The target is a HigA family addiction module antidote protein from Desulfovibrionaceae, possibly a single domain of it. The binder is a nanobody, numbered sequentially along its chain rather than by an antibody scheme.

Target sequence: MADFTPIHPGEVLLKDFIEPLEVSHDKLAADLCTSEQHMGEIITGNRSITVETAMRLASFFGTSPQFWLNMQHQYDLVVFQKNNGGNGC

Starting nanobody: QVQLQESGGGLVQAGGSLRLSCAASGSSISGKIVGWYRQAPGKLRELVAAILNADTILYADSVKGRFTISRDNAKNTVYLQMNSLKAEDTAVYYCNALLTTDYSPNRYWGQGTQVTVSS

A model of the two together, with the target as the first chain:
């Protein structure tokens, strides 16, 4: 019960922001100053949210940049632990 | 404890107007994402309007030009002004707030208010 499935911040972006607000992917990519392909990689968990992306998401959605960066850091920590079997070293 | 309370629903004739209120308690909604959704019987809940910060407002295509969302930070309240109402606007209207921390999204729903548009 204490072990959680890691959630990429891109999944939170999709499920808690894009879908409920019906924001178009092409409009959001433009506002993030990025391509739809790059944004798609973030949403699917195949690309990290950088400081620049976090700042732009915060401006567009009215969050803090820390909201995005903290979730990315937590995701990275959990993935490291799972990939290394809790790292016995 | 965060709570959202909708009010202002009721029965109104087609072509008429109604203003819904969503009053928040337990947290400030200033600068936060607040949305209005509606659900008619037998249909999926749909977005009507949302306000993210003072400069970003989103509307469903079906209500553009007729509905206006606004926020009064002093009253911790979001409004939905509904003009030129049509029978298809009949639904239960729900207020929703997404209150992010630096670590997680927290989504809150109101209880809903009925809007009925008669011809």

The site is mostly helical. It combines a hydrophobic patch (target Phe17, Pro20, Leu21, Phe60, Phe61 and Phe67) with polar residues such as Asp16, Ser64 and Asn70. All structures and binding outcomes here are predictions, with no experimental measurements behind them. Each mutant is built on the best design so far, the template, and replaces it only if predicted to bind better.

## Mutant 1

Isoleucine 33 in the binder's CDR1, nestled against target Phe17, Leu21 and Phe61, goes to tyrosine. The model expects binding to fall sharply, and finds no reliable pose. A long phenol ring probably overfills a space suited to a compact aliphatic group.

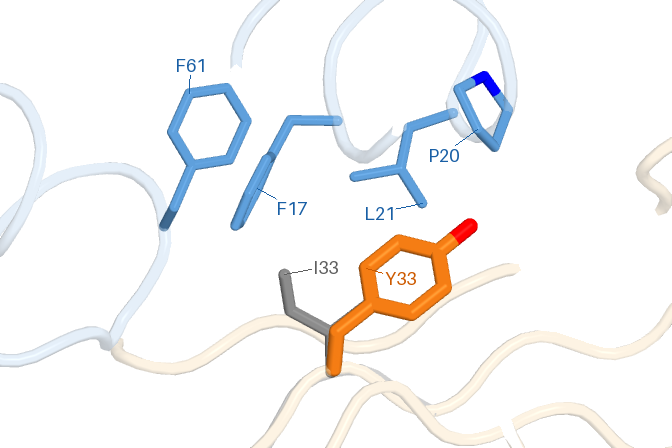
Isoleucine 33 to tyrosine, overlaid on the template pose by target Phe17, Leu21 and Phe61, with the old side chain gray, the new orange and target residues blue. Here and below, any dashes link polar atoms that lie close in one sampled model; a bond that most other predictions lack is treated as absent in the text.

## Mutant 2

Threonine 56 in CDR2 goes to arginine, and in CDR3 leucine 99 goes to isoleucine and threonine 101 to asparagine. The threonines graze target Phe60 and Phe67 respectively, while the leucine has no lasting contact. The substitutions enhance predicted affinity, and this becomes the template.

Binder Arg56 forms a salt bridge with target Asp31, lies against Phe60 and hydrogen bonds to its backbone, despite the like charge of Lys27 nearby. The CDR3 contacts are unchanged, so arginine is the likeliest contributor, though it is not isolated here.

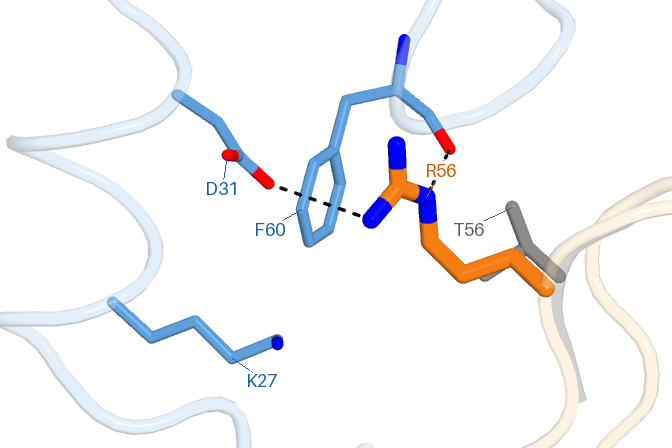
Threonine 56 to arginine, with target Lys27, Asp31 and Phe60.

## Mutant 3

Asparagine 53 in CDR2, hydrogen bonded to the backbone of target Ser59, goes to isoleucine. Leucine 98 in CDR3, resting on target Phe17, goes to phenylalanine. Predicted affinity falls far below the template's, with no dependable pose. Either a lost polar group or crowding at Phe17 could be responsible.

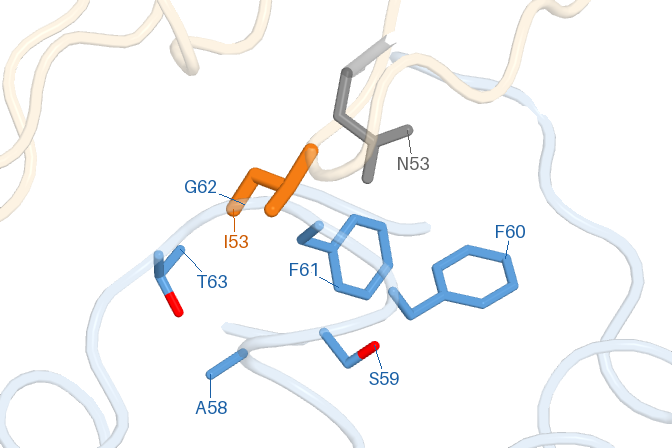
Asparagine 53 to isoleucine, overlaid on the template pose near target Ser59, Phe60 and Gly62.

## Mutant 4

Here alanine 50 to leucine, leucine 58 to phenylalanine and leucine 98 to phenylalanine are examined. The first two, in CDR2, meet target Leu21, the alanine only lightly; the third meets Phe17. Predicted binding is greatly diminished, and the pose is uncertain. Three enlarged side chains may hold the surfaces apart.

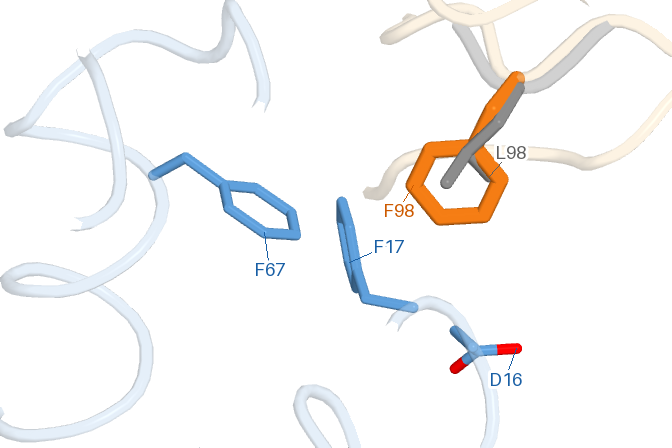
Leucine 98 to phenylalanine, overlaid on the template pose by target Asp16, Phe17 and Phe67.

## Mutant 5

Threonine 100 in CDR3, which leans on target Phe67, goes to valine. The model expects binding to hold, and the template stays. Valine has nearly the same shape and keeps the contact, suggesting that the hydroxyl is dispensable.

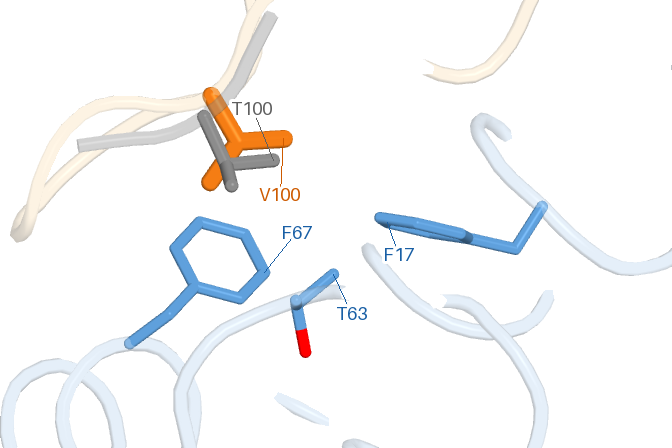
Threonine 100 to valine, with target Phe17, Thr63 and Phe67.

## Mutant 6

Arginine 56, the binder's link to target Asp31 and Phe60, goes to aspartate. The substitution greatly reduces predicted affinity and leaves no credible pose. A short acid cannot replace arginine's salt bridge or backbone hydrogen bond, and probably repels Asp31.

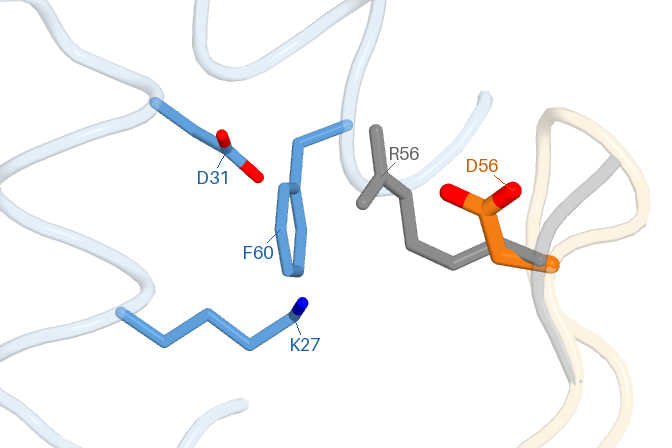
Arginine 56 to aspartate, overlaid on the template pose by target Lys27, Asp31 and Phe60.

## Mutant 7

Asparagine 53, bonded to the target's Ser59 backbone, goes to threonine, and serine 104 in CDR3, which brushes target Phe67, goes to phenylalanine. Predicted affinity rises, making this the template.

Binder Thr53 gives up the hydrogen bond and only skims target Ser59 through Gly62, while binder Phe104 remains marginal at Phe67. These contacts do not explain the gain, but the Ser59 bond appears unnecessary.

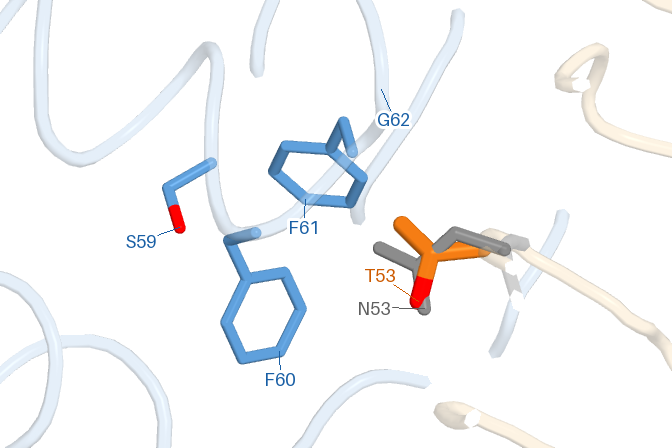
Asparagine 53 to threonine, with target Ser59, Phe60, Phe61 and Gly62.

## Mutant 8

This mutant combines arginine 56 to serine, leucine 98 to alanine and arginine 107 to isoleucine. The first engages target Asp31 and Phe60, and the second Phe17. The third, in CDR3, bonds to the Asp16 backbone and lies along Pro20. Computed binding is severely diminished, without a trustworthy pose. Shortening all three probably strips too much from the interface.

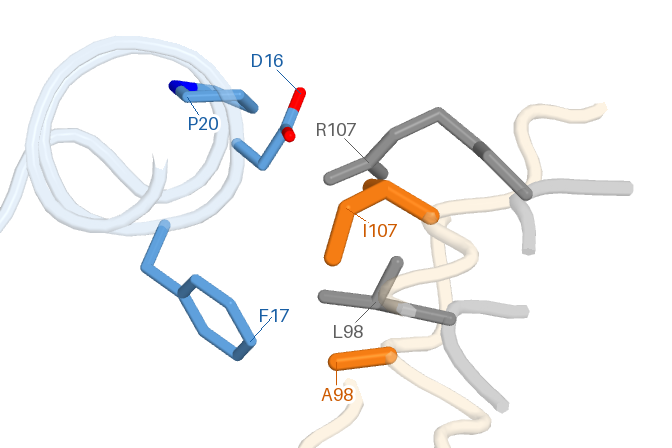
Arginine 107 to isoleucine and leucine 98 to alanine, with target Asp16, Phe17 and Pro20.

## Mutant 9

In CDR3, aspartate 102 goes to proline and tyrosine 103 to arginine. The aspartate hydrogen bonds to target Ser64, contacts Gln66 and bonds through its backbone to Asn70, which the tyrosine also covers. The model expects binding to fall steeply and cannot place the nanobody reliably. Proline lacks both a polar side chain and an amide hydrogen, so it may dismantle this network, though losing the ring could also matter.

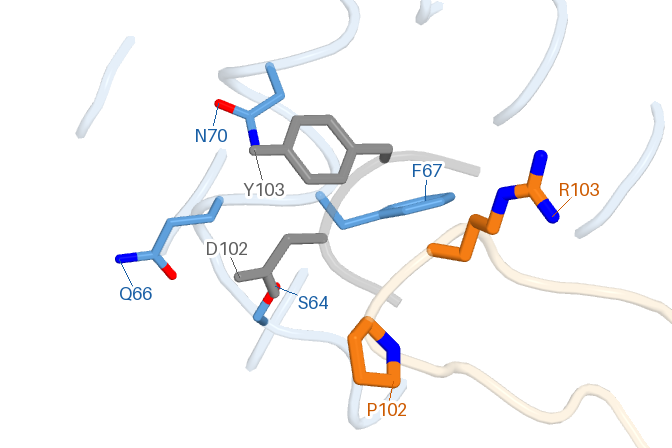
Aspartate 102 to proline and tyrosine 103 to arginine, overlaid on the template pose by target Ser64, Gln66 and Asn70.

## Mutant 10

Arginine 56, at target Asp31 and Phe60, goes to lysine. Aspartate 102, at target Ser64, Gln66 and Asn70, goes to asparagine, and tyrosine 103, at Asn70, to phenylalanine. The substitutions reduce predicted affinity.

Both CDR3 replacements keep their contacts, and binder Pro105 gains target Val12 and Asp16. Binder Lys56 still touches Phe60 but loses the salt bridge and backbone bond. Arginine's reach and forked head may matter beyond its charge, although the missing charge at 102 could contribute.

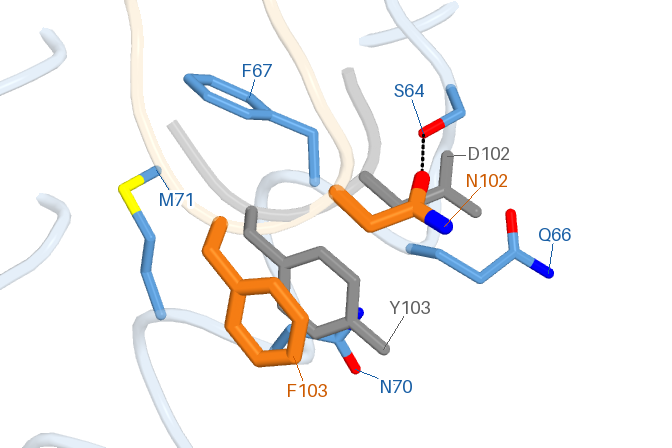
Aspartate 102 to asparagine and tyrosine 103 to phenylalanine, with target Ser64, Gln66 and Asn70.

## Mutant 11

Threonine 53 goes to valine and phenylalanine 104 to proline; they lightly touch the target's Ser59 to Gly62 stretch and Phe67 respectively. Predicted affinity falls far below the template's.

Binder Val53 settles against target Gly62, and Pro104 makes no stable contact. Binder Tyr103 picks up target Met71, and Pro105 picks up Val12 and Asp16, but binder Asp102 loses Ser64, Gln66 and Asn70. Proline may reshape the loop, trading hydrogen bonds for less useful packing.

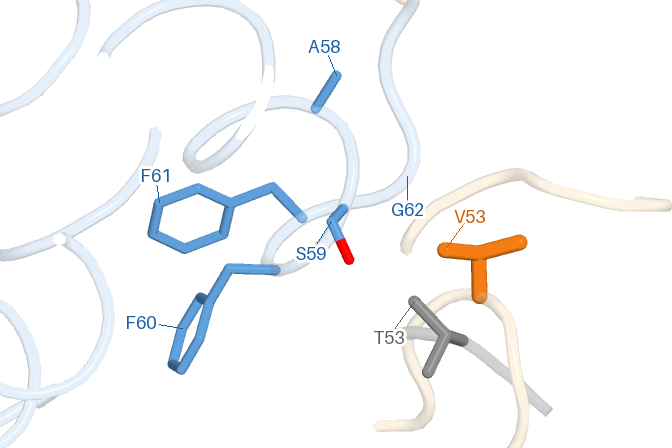
Threonine 53 to valine, with target Ser59, Phe60 and Gly62.

## Mutant 12

Here leucine 98 to asparagine and phenylalanine 104 to leucine are examined, at positions that press on target Phe17 and graze Phe67. Modelled binding is greatly diminished.

Binder Asn98 trades Phe17 for a hydrogen bond to the target's Asp16 backbone, while binder Arg107 loses its own bond there. Binder Leu104 stays peripheral, and Pro105 again gains target Val12 and Asp16. The new bond seems poor compensation for lost hydrophobic contact.

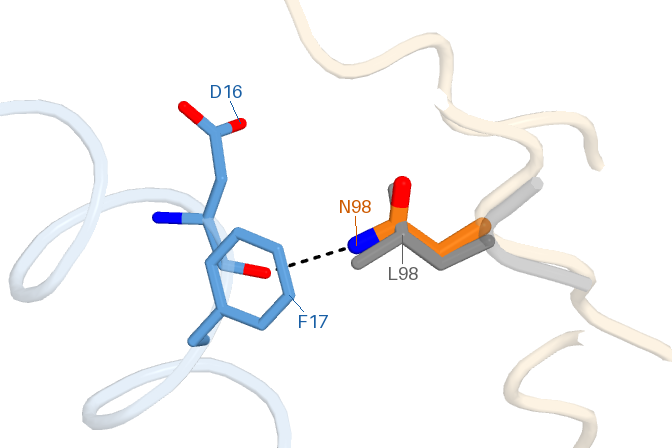
Leucine 98 to asparagine, with target Asp16 and Phe17.

## Mutant 13

Threonine 100, against target Phe67, goes to serine, and tyrosine 103, against Asn70, to isoleucine. The model expects binding to fall heavily, with no convincing pose. Removing a methyl group and a flat ring may leave both target residues poorly covered.

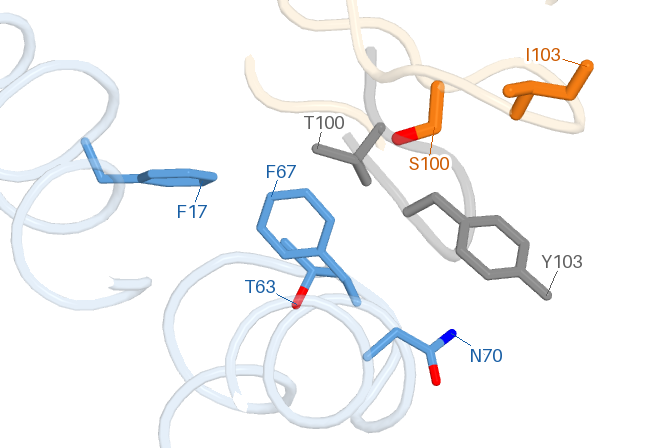
Threonine 100 to serine and tyrosine 103 to isoleucine, overlaid on the template pose by target Phe67 and Asn70.

## Mutant 14

Alanine 50, just within reach of target Leu21, goes to arginine. The substitution greatly reduces predicted affinity, and no reliable complex emerges. There is probably little room here, and burying a charge beside leucine is costly.

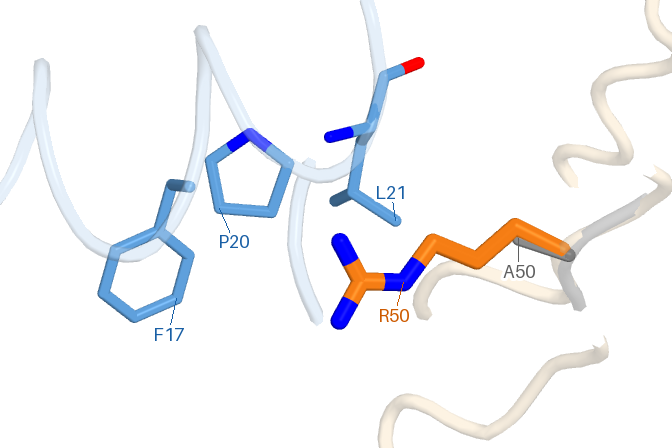
Alanine 50 to arginine, overlaid on the template pose by target Phe17, Pro20 and Leu21.

## Mutant 15

Alanine 50, near target Leu21, goes to valine, and leucine 98, on Phe17, to isoleucine. Predicted affinity drops far below the template's, and the pose is unresolved. Both branch close to the backbone, which a tight fit may not tolerate; either could be the cause.

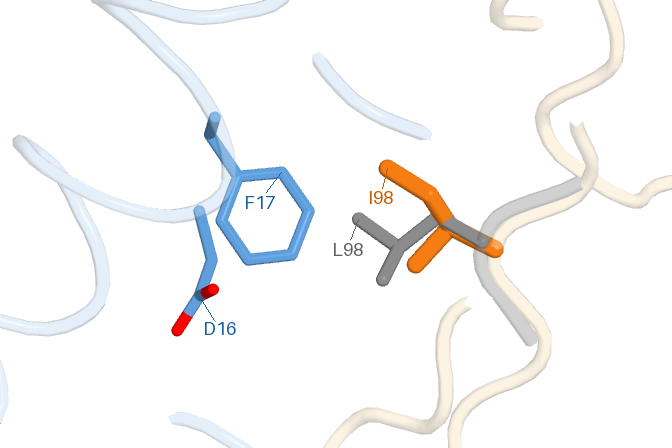
Leucine 98 to isoleucine, with target Asp16 and Phe17.

## Mutant 16

Here proline 105 to tyrosine is examined, at a CDR3 position touching target Phe67. Predicted binding is enhanced, and the mutant becomes the template.

Binder Tyr105 keeps Phe67, extends over target Val12 and Asp16, and hydrogen bonds to Asp16. A ring with a polar tip appears well matched to this mixed surface.

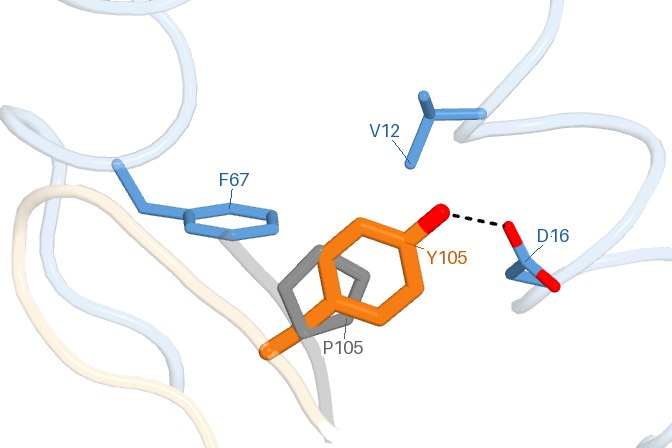
Proline 105 to tyrosine, with target Val12, Asp16 and Phe67.

## Mutant 17

Arginine 56, at target Asp31 and Phe60, goes to tyrosine. Leucine 58, now only brushing target Leu21 and Val23, goes to methionine, and arginine 107, at Asp16 and Pro20, to asparagine. The model expects binding to fall sharply.

Binder Tyr56 lies against target Lys27 and Phe60 without arginine's polar bonds. Binder Met58 stays marginal, Asn107 loses steady contact, and Thr100 gains target Thr63. The added packing probably cannot replace the two arginines.

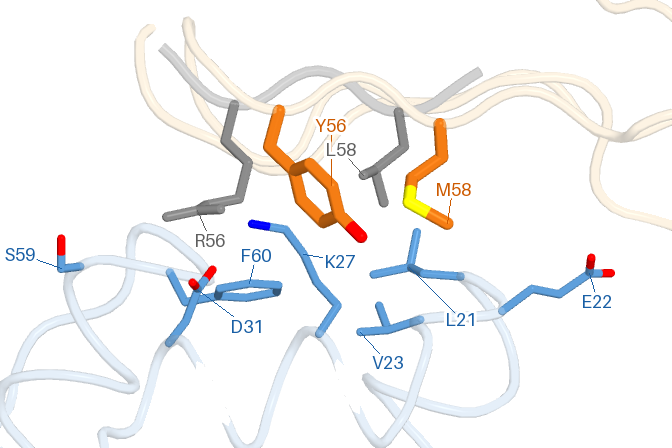
Arginine 56 to tyrosine and leucine 58 to methionine, with target Leu21, Lys27, Asp31 and Phe60.

## Mutant 18

Isoleucine 33, against target Phe17, Leu21 and Phe61, goes to lysine, and leucine 98, also on Phe17, to tyrosine. The substitutions greatly reduce predicted affinity, leaving no clear pose. Charge and extra bulk both seem ill suited to this hydrophobic patch.

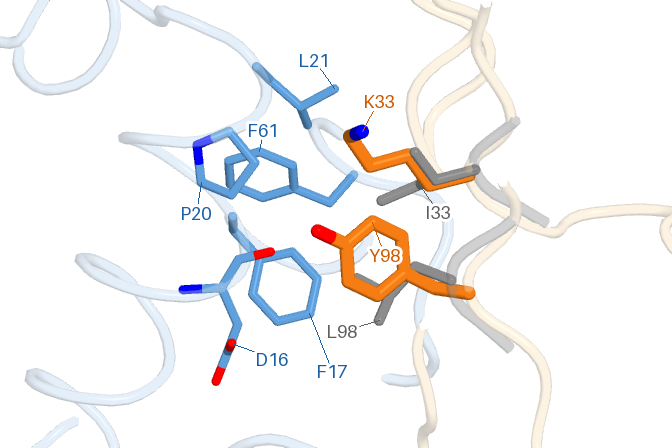
Isoleucine 33 to lysine and leucine 98 to tyrosine, overlaid on the template pose by target Phe17, Leu21 and Phe61.

## The resulting design

Mutant 16 is the best overall, predicted to bind far better than the start through a confidently modelled interface. It carries threonine 56 to arginine, leucine 99 to isoleucine, threonine 101 to asparagine, asparagine 53 to threonine, serine 104 to phenylalanine and proline 105 to tyrosine.

Final sequence: QVQLQESGGGLVQAGGSLRLSCAASGSSISGKIVGWYRQAPGKLRELVAAILTADRILYADSVKGRFTISRDNAKNTVYLQMNSLKAEDTAVYYCNALITNDYFYNRYWGQGTQVTVSS

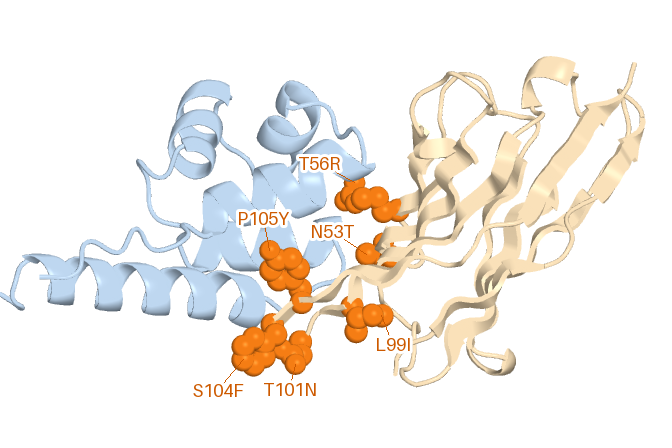
The final complex, with the target pale blue, the binder pale orange and side chains that differ from the start as orange spheres.

## What this target wants

The predictions favor aliphatic side chains on the hydrophobic patch: binder Ile33, Leu52 and Leu98 against target Phe17, Leu21, Phe60 and Phe61, with a small alanine at 50. Every mutant that alters 33, 50 or 98 fares far worse, although 98 never changes alone. Framework Tyr37 bonds to the target's Pro20 backbone and Leu47 meets Leu21 and Glu22; like Leu52, neither is varied.

Around the patch, they favor binder Arg56 for target Asp31 and Phe60, Tyr105 for Val12, Asp16 and Phe67, and Arg107 for Asp16 and Pro20. Threonine or valine serves at binder position 100. The modelled contacts also support a hydrogen-bonding residue at 102 for target Ser64 and Asn70, with an aromatic ring at 103.

They disfavor bulk or charge at 33 and 50, an acid at 56 and, less certainly, proline at 102 or 104. Extra contacts tend not to pay when they come at the cost of the existing salt bridge or hydrogen bonds of binder positions 56, 102 and 107.